Client: Which surface of the target does this binder cover? The target is a DUF4352 domain-containing protein from Pontibacter, possibly a single domain of it, and the binder is a nanobody.

Target sequence: MKTKLTLTCAIAALAALASCGKKDEVAPKPIAVDKTVEFKVFASKDYSKSYQADDEVRIYLSIRRRNKKTLESTVVFDTTFYKKLKELPLESNPITINKKISNVIVEDEWVDIGSGARVGGFGYGGTQPFPEDETVKSIEVEW

Starting binder: QVQLQESGGGLVQPGGSLRLSCAASGTLSSILYIGWYRQAPGKERELVASIRKSTIKMYAESVEGRFTISRDNVKNTLYLQMNSLKPEDTAMYYCRDFDSDSWGQGTQVTVSS

The predicted pose of the binder on its target:
């Protein structure tokens, strides 16, 4: 079946395609959506009376858009800040940072969310994709 | 009060894998913060991995990406999956409940060619 391009099909199709090549059709627009990441930073317990009260936690938060074809990334949001453990609020009143990412075209790009918390060399961090079928994603950063 | 017992240590070649287990005598689901330490000969005991609740996993930088901590509250067992083992991972590994400050007896991991 490699010869589907029969003379009749090729000639008629080329003539029809030449006539239809007017470009009157409007190309489908990619669907763009706004997305929001809500970072919530808090302590698992009140560290004010802990021997670790004055230890500093390094908090890293990031959002990147990454092109699915080229794999190139653009930084939307990137911050690093330090808190003494005694200064971290509990989950009931977290440090909240909301970031909107406008006009995400999910067919063309990923949104990568980074977060981490470390005291010295111990802790956690990493990235995760913003789910393509969601518009709001909550990220908890607990120590 | 809580009694902890480690198992799964042994001798393995570099690049190999081991899975450590820590059985808890009480209900593991009531233990909010539990983890693994290791101590190599002549060195201080170091925190390797911890898990709070069932979701917040923390690691030392030297093992992150190679080791995975997990817990099974039905079996009352904490696990440490150790992949891509290196000679530097040779140590006695201990399970610790941070809330009660209870320790297990340890299980030896030896990584040598």
């Amino acid at each position: 079946m490699k010869t589907k391009l029969t003379l009749t099909c090729a000639i008629a199709a080329l003539a029809a395609l030449a006539s239809c090549g007017k470009k009157d059709e409007v190309a489908p627009k990619p669907i763009a959506v706004d997305k929001t990441v809500e970072f919530k930073v808090f302590a698992s317990k009140d560290y004010s009376k802990s021997y670790q009260a004055d230890d500093e936690v390094r908090i890293y938060l990031s959002i990147r858009r990454r092109n699915k074809k080229t794999l190139e990334s653009t930084v939307v949001f990137d911050t690093t800040f330090y808190k003494k453990l005694k200064e971290l609020p509990l989950e009931s009143n977290p440090i909240t940072i909301n970031k909107k990412i406008s006009n995400v075209i999910v067919e063309d790009e990923w949104v990568d969310i980074g977060s981490g918390a470390r005291v010295g060399g111990f802790g956690y961090g990493g990235t995760q994709p913003f789910p393509e079928d969601e518009t709001v994603k909550s990220i908890e950063v607990e120590w | 009060q809580v009694q902890l017992q480690e198992s799964g240590g042994g001798l393995v070649q570099p690049g190999g894998s081991l899975r450590l287990s820590c059985a808890a005598s009480g209900t593991l689901s009531s233990i909010l913060y539990i983890g693994w330490y290791r101590q190599a000969p002549g060195k201080e005991r170091e925190l390797v991995a911890s898990i709070r609740k069932s979701t917040i996993k923390m690691y030392a930088e030297s093992v992150e990406g190679r080791f995975t901590i997990s817990r099974d509250n039905v079996k009352n067992t904490l696990y440490l999956q150790m992949n891509s083992l290196k000679p530097e991972d040779t140590a006695m590994y201990y399970c610790r409940d941070f809330d009660s400050d209870s320790w297990g007896q340890g299980t030896q991991v030896t990584v040598s060619s």

Consultant: It covers a patch of strands and loops, including the target's aromatic and glycine stretch from Gly121 to Tyr124, Trp143, Ser44, and the charged Arg118 and Glu142. The nanobody meets it with CDR2 and nearby framework. All structures and binding effects here are computed, not measured. Numbering runs sequentially along each chain, without an antibody scheme.

Client: What does the binder mutant Ser50→Gly/Ile56→Pro/Tyr59→Leu do in CDR2?

Consultant: It is predicted to bind far worse than the start, which remains the incumbent, our best design so far. Originally, Ser50 grazes target Phe122, Ile56 rests against target Glu142, and Tyr59 makes a backbone-to-backbone hydrogen bond with target Gly123. The mutant cannot be placed reliably. Glycine and proline may disturb the backbone, but no swap can be singled out.

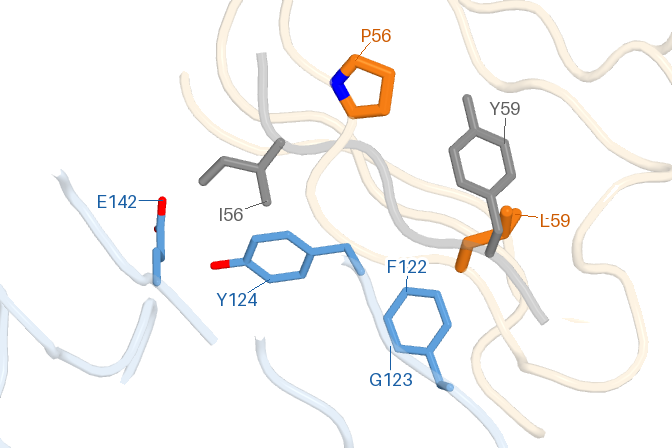
Tyr59→Leu and Ile56→Pro, with old side chains gray, new ones orange, and target Phe122, Gly123, Tyr124 and Glu142 blue. Each close-up shows one of several predicted models, with close polar atoms joined by dashes; only those that persist from model to model count as bonds in the text.

Client: And Ser50→Ala alone?

Consultant: Predicted binding is about unchanged, so the incumbent stays. Alanine brushes target Phe122 as serine does, while binder Lys53 settles against target Glu142. The serine hydroxyl seems dispensable.

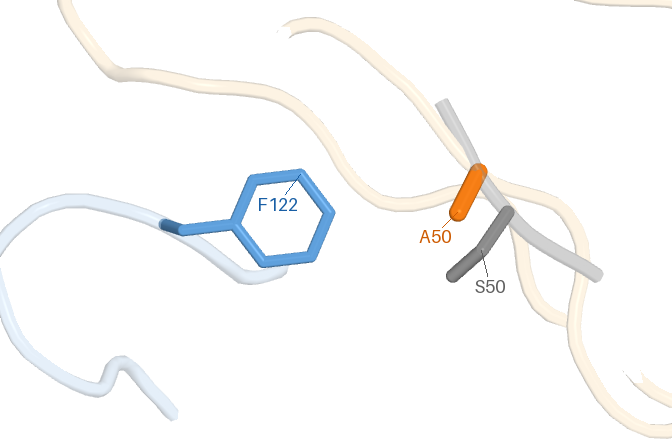
Ser50→Ala beside target Phe122.

Client: What about Ile56→Tyr?

Consultant: That is expected to hurt, and is dropped. Tyrosine still lies against target Glu142 and adds a hydrogen bond to it, so the contacts don't explain the loss. An extra bond need not improve an interface.

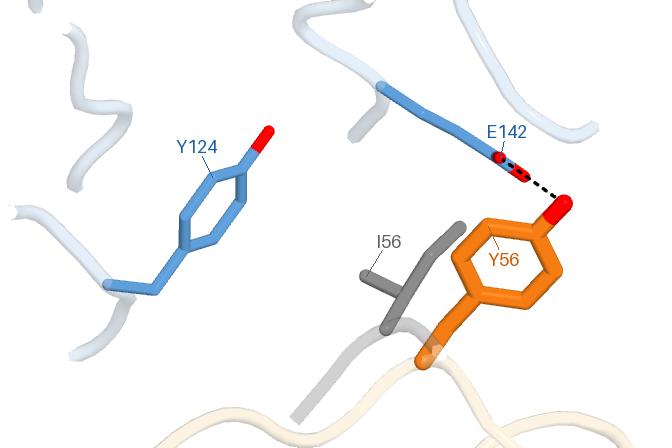
Ile56→Tyr with target Tyr124 and Glu142.

Client: How does Tyr33→Glu fare, in CDR1?

Consultant: It gives a better predicted binder and becomes the incumbent. Neither side chain holds a steady contact with the target, but binder Arg52 gains a hydrogen bond to target Tyr47. The benefit may be indirect, with the smaller, acidic residue letting its neighbours sit differently.

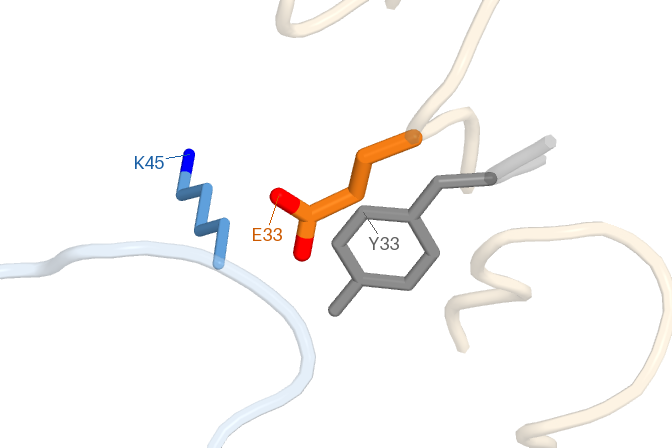
Tyr33→Glu with target Lys45.

Client: On that background, what of Ser50→Asp?

Consultant: It is expected neither to help nor to hurt, so serine stays. Aspartate presses on target Phe122 where serine only skims it. Perhaps the cost of putting a carboxylate by that ring offsets the closer fit.

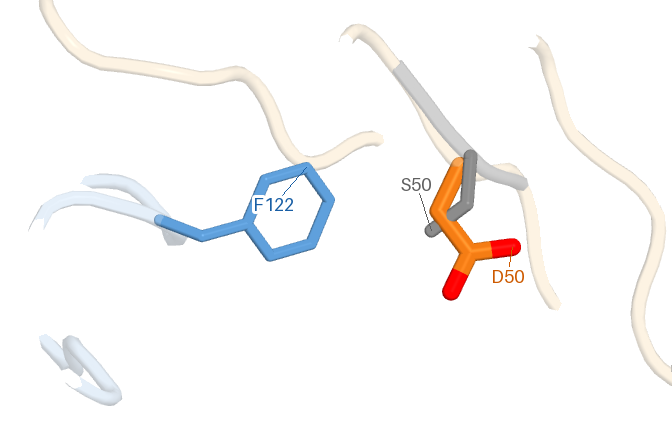
Ser50→Asp next to target Phe122.

Client: And Ser50→Thr/Arg52→Tyr/Ile56→Val?

Consultant: Together they are predicted to destabilize the complex greatly, and none is kept. In the incumbent, Ser50 brushes target Phe122, Arg52 bonds to target Tyr47, and Ile56 meets target Glu142. The mutant removes a positive charge and shortens a contacting side chain, but without a trustworthy bound model the cause stays open.

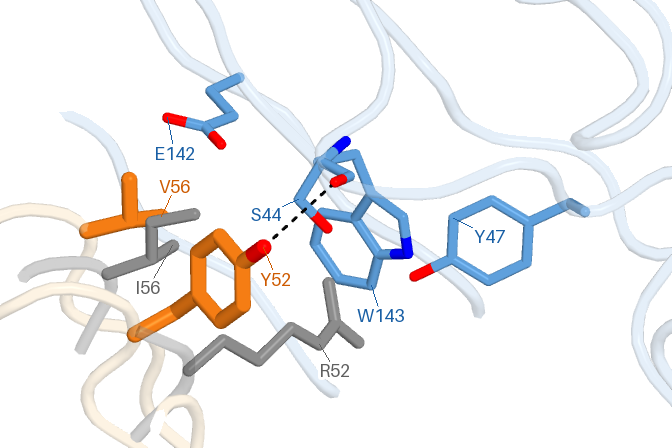
Arg52→Tyr and Ile56→Val with target Ser44, Tyr47, Glu142 and Trp143.

Client: What happens with Met58→Phe, also in CDR2?

Consultant: This mutant is a far poorer predicted binder, so methionine stays. Met58 nestles among target Phe122, Gly123, Tyr124 and Trp143, whereas phenylalanine yields no dependable complex. With these neighbours, a rigid ring may not fit where a flexible chain does.

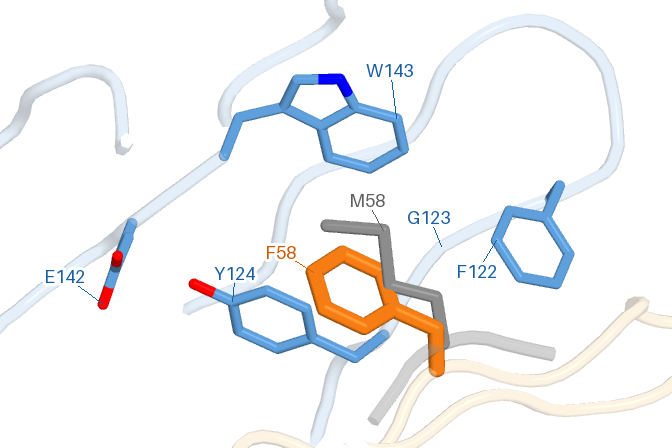
Met58→Phe with target Phe122, Gly123, Tyr124 and Trp143.

Client: How about Ser50→Lys?

Consultant: It is predicted to bind better and takes over as incumbent. Lysine lies against target Phe122, which serine hardly reaches. Binder Arg52 trades its bond to target Tyr47 for contact with target Ser44 and a salt bridge to target Glu142, while binder Lys53 loses its own bridge there. Aspartate also reaches the ring, without benefit, so lysine's length, its positive charge or this rearrangement probably matters more than contact alone.

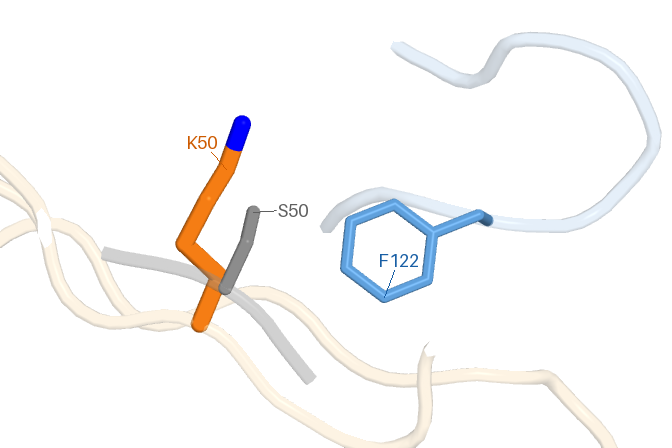
Ser50→Lys alongside target Phe122.

Client: What does Arg52→Thr/Ile56→Arg/Tyr59→Asn do?

Consultant: The set is predicted to stabilize the complex and is carried forward. Thr52 still touches target Ser44 and replaces the salt bridge to target Glu142 with close contact and a hydrogen bond. Arg56 keeps isoleucine's contacts with target Tyr124 and Glu142, and reaches the backbone of target Glu140 with a hydrogen bond. Asn59 preserves the bond to target Gly123, which uses only backbone atoms.

Meanwhile, binder Glu33 now leans on target Lys45, forms a salt bridge with it, and hydrogen-bonds to target Tyr47. This wider polar network plausibly helps, though the credit cannot be divided.

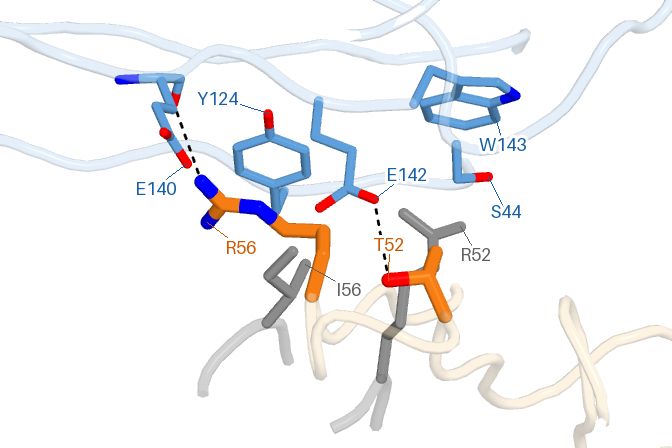
Arg52→Thr and Ile56→Arg with target Ser44, Tyr124, Glu140 and Glu142.

Client: And Leu32→Phe/Arg96→Phe/Asp99→Glu, across CDR1 and CDR3?

Consultant: This mutant is predicted to bind worse, and the incumbent stands. There, Leu32 touches target Lys45, Arg96 hydrogen-bonds to target Tyr51, and Asp99 forms a salt bridge with target Lys45. No replacement keeps a lasting contact, even the still-acidic Glu99. Binder Glu33 also lets go of target Lys45 and Tyr47, suggesting that this whole edge loosens.

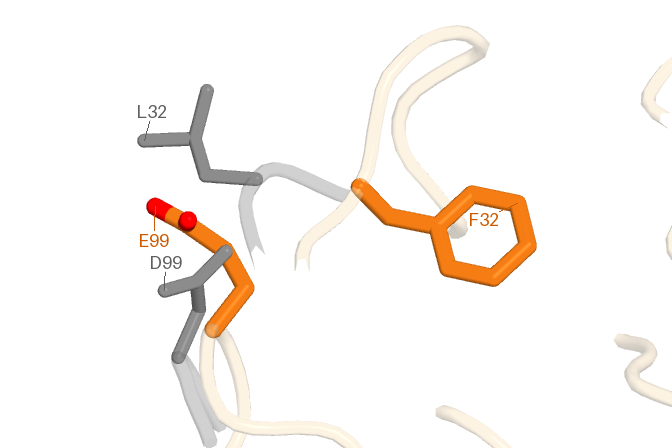
Leu32→Phe and Asp99→Glu, with the old binder overlaid on the new pose.

Client: What about Leu32→Phe/Arg96→Asp/Asp99→Leu?

Consultant: These swaps are expected to hurt too, and are set aside. Phe32 leaves target Lys45 and only grazes target Ser44. Asp96 loses the bond to target Tyr51, and uncharged Leu99 cannot bridge to target Lys45. A new hydrogen bond from binder Arg56 to target Tyr124 apparently fails to compensate.

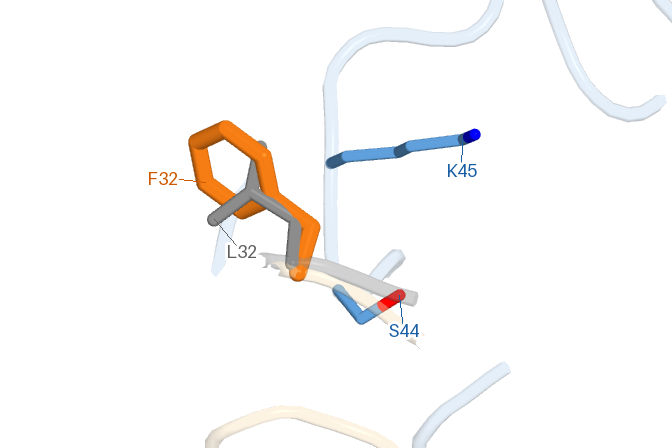
Leu32→Phe with target Ser44 and Lys45.

Client: Back in CDR2, how does Thr52→Leu/Met58→Phe/Asn59→Tyr fare?

Consultant: It is a better predicted binder and the new incumbent. Leu52 stays against target Glu142, without threonine's hydrogen bond or its contact with target Ser44. Phe58 meets the same four target residues as methionine, and the restored Tyr59 keeps the backbone bond to target Gly123. Binder Glu33 retains its salt bridge but loses its close fit to target Lys45 and its bond to target Tyr47, and binder Arg56 comes off target Glu142.

These contacts don't explain the gain. Phenylalanine may suit the aromatic patch once its neighbours have changed, since the same swap alone is predicted to hurt badly in the earlier background.

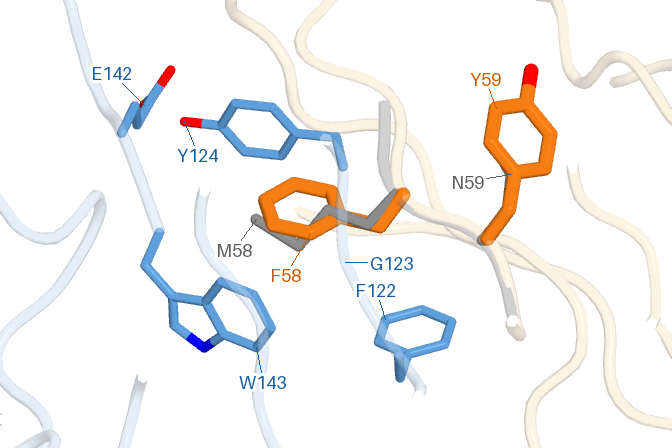
Met58→Phe and Asn59→Tyr with target Phe122, Gly123, Tyr124 and Trp143.

Client: And Lys50→Asn/Leu52→His/Arg56→Val?

Consultant: That combination is expected to hurt severely and is discarded. It replaces the side chains resting on target Phe122, Glu142 and Tyr124, and valine cannot reproduce arginine's bond to the target Glu140 backbone. No reliable arrangement emerges, so blaming those losses is an inference.

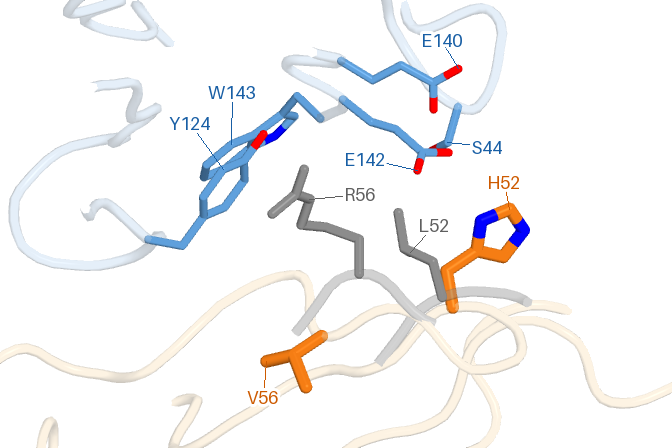
Leu52→His and Arg56→Val overlaid on the earlier design's pose, with target Ser44, Tyr124, Glu140 and Glu142.

Client: What does Lys57→Phe do in CDR2?

Consultant: It is predicted to destabilize the complex, so lysine stays. Either residue only skims target Gly123 and Tyr124. Binder Ser54 loses its hydrogen bond to target Glu142, while binder Lys53 gains contact and a salt bridge there, and binder Leu52 reaches target Ser44. Those mixed changes give no clear cause.

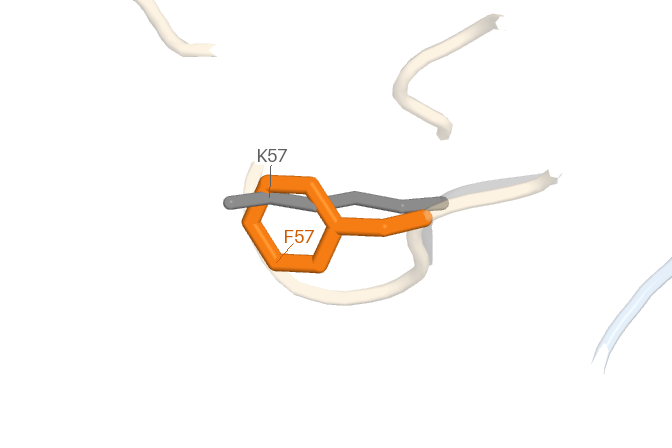
Lys57→Phe on the binder.

Client: How about Leu52→Ile/Arg56→Glu/Phe58→Trp?

Consultant: The mutant is predicted to bind much worse, and the incumbent holds. There, Leu52 meets target Glu142, Arg56 engages target Tyr124 and Glu140, and Phe58 sits in the aromatic patch. The mutant has no credible docked structure. Glu56 could be repelled by the target's glutamates, and tryptophan could be too bulky, but neither is tested alone.

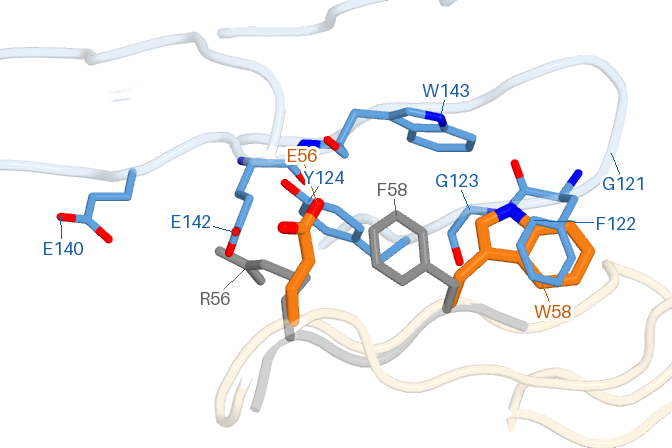
Phe58→Trp and Arg56→Glu superposed on the earlier design's pose, with target Phe122, Tyr124, Glu140, Glu142 and Trp143.

Client: Which design is best overall?

Consultant: The incumbent, carrying Tyr33→Glu/Ser50→Lys/Arg52→Leu/Ile56→Arg/Met58→Phe. It is predicted to bind far better than the start, with a confidently modelled interface.

Final binder: QVQLQESGGGLVQPGGSLRLSCAASGTLSSILEIGWYRQAPGKERELVAKILKSTRKFYAESVEGRFTISRDNVKNTLYLQMNSLKPEDTAMYYCRDFDSDSWGQGTQVTVSS

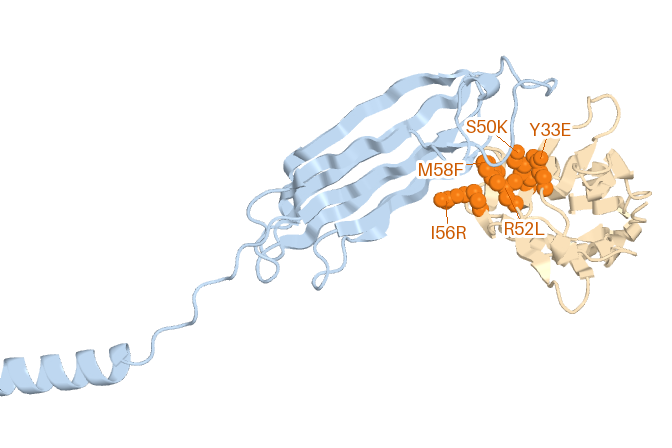
The whole final complex, with the target pale blue, the binder pale orange, and side chains that differ from the start as orange spheres.

Client: So what does this target want from a binder?

Consultant: The predictions favor a CDR2 that covers the target's aromatic patch: lysine at binder position 50 against target Phe122, arginine at 56 spanning target Tyr124 and the Glu140 backbone, and methionine or, with suitable neighbours, phenylalanine at 58. Binder Leu52 and Ser54 give target Glu142 a close contact and a hydrogen bond.

Around that core, the favored design keeps backbone bonds from binder positions 59 and 61 to target Gly123 and Gly121, binder Leu47 against target Phe122, and acidic binder residues at 33 and 64 opposite target Lys45 and Arg118.

The predictions disfavor tyrosine at binder position 56, phenylalanine at 57, and replacing Leu32, Arg96 and Asp99 together. Combinations placing proline, valine or glutamate at 56 fare very poorly, though their other swaps may share the blame.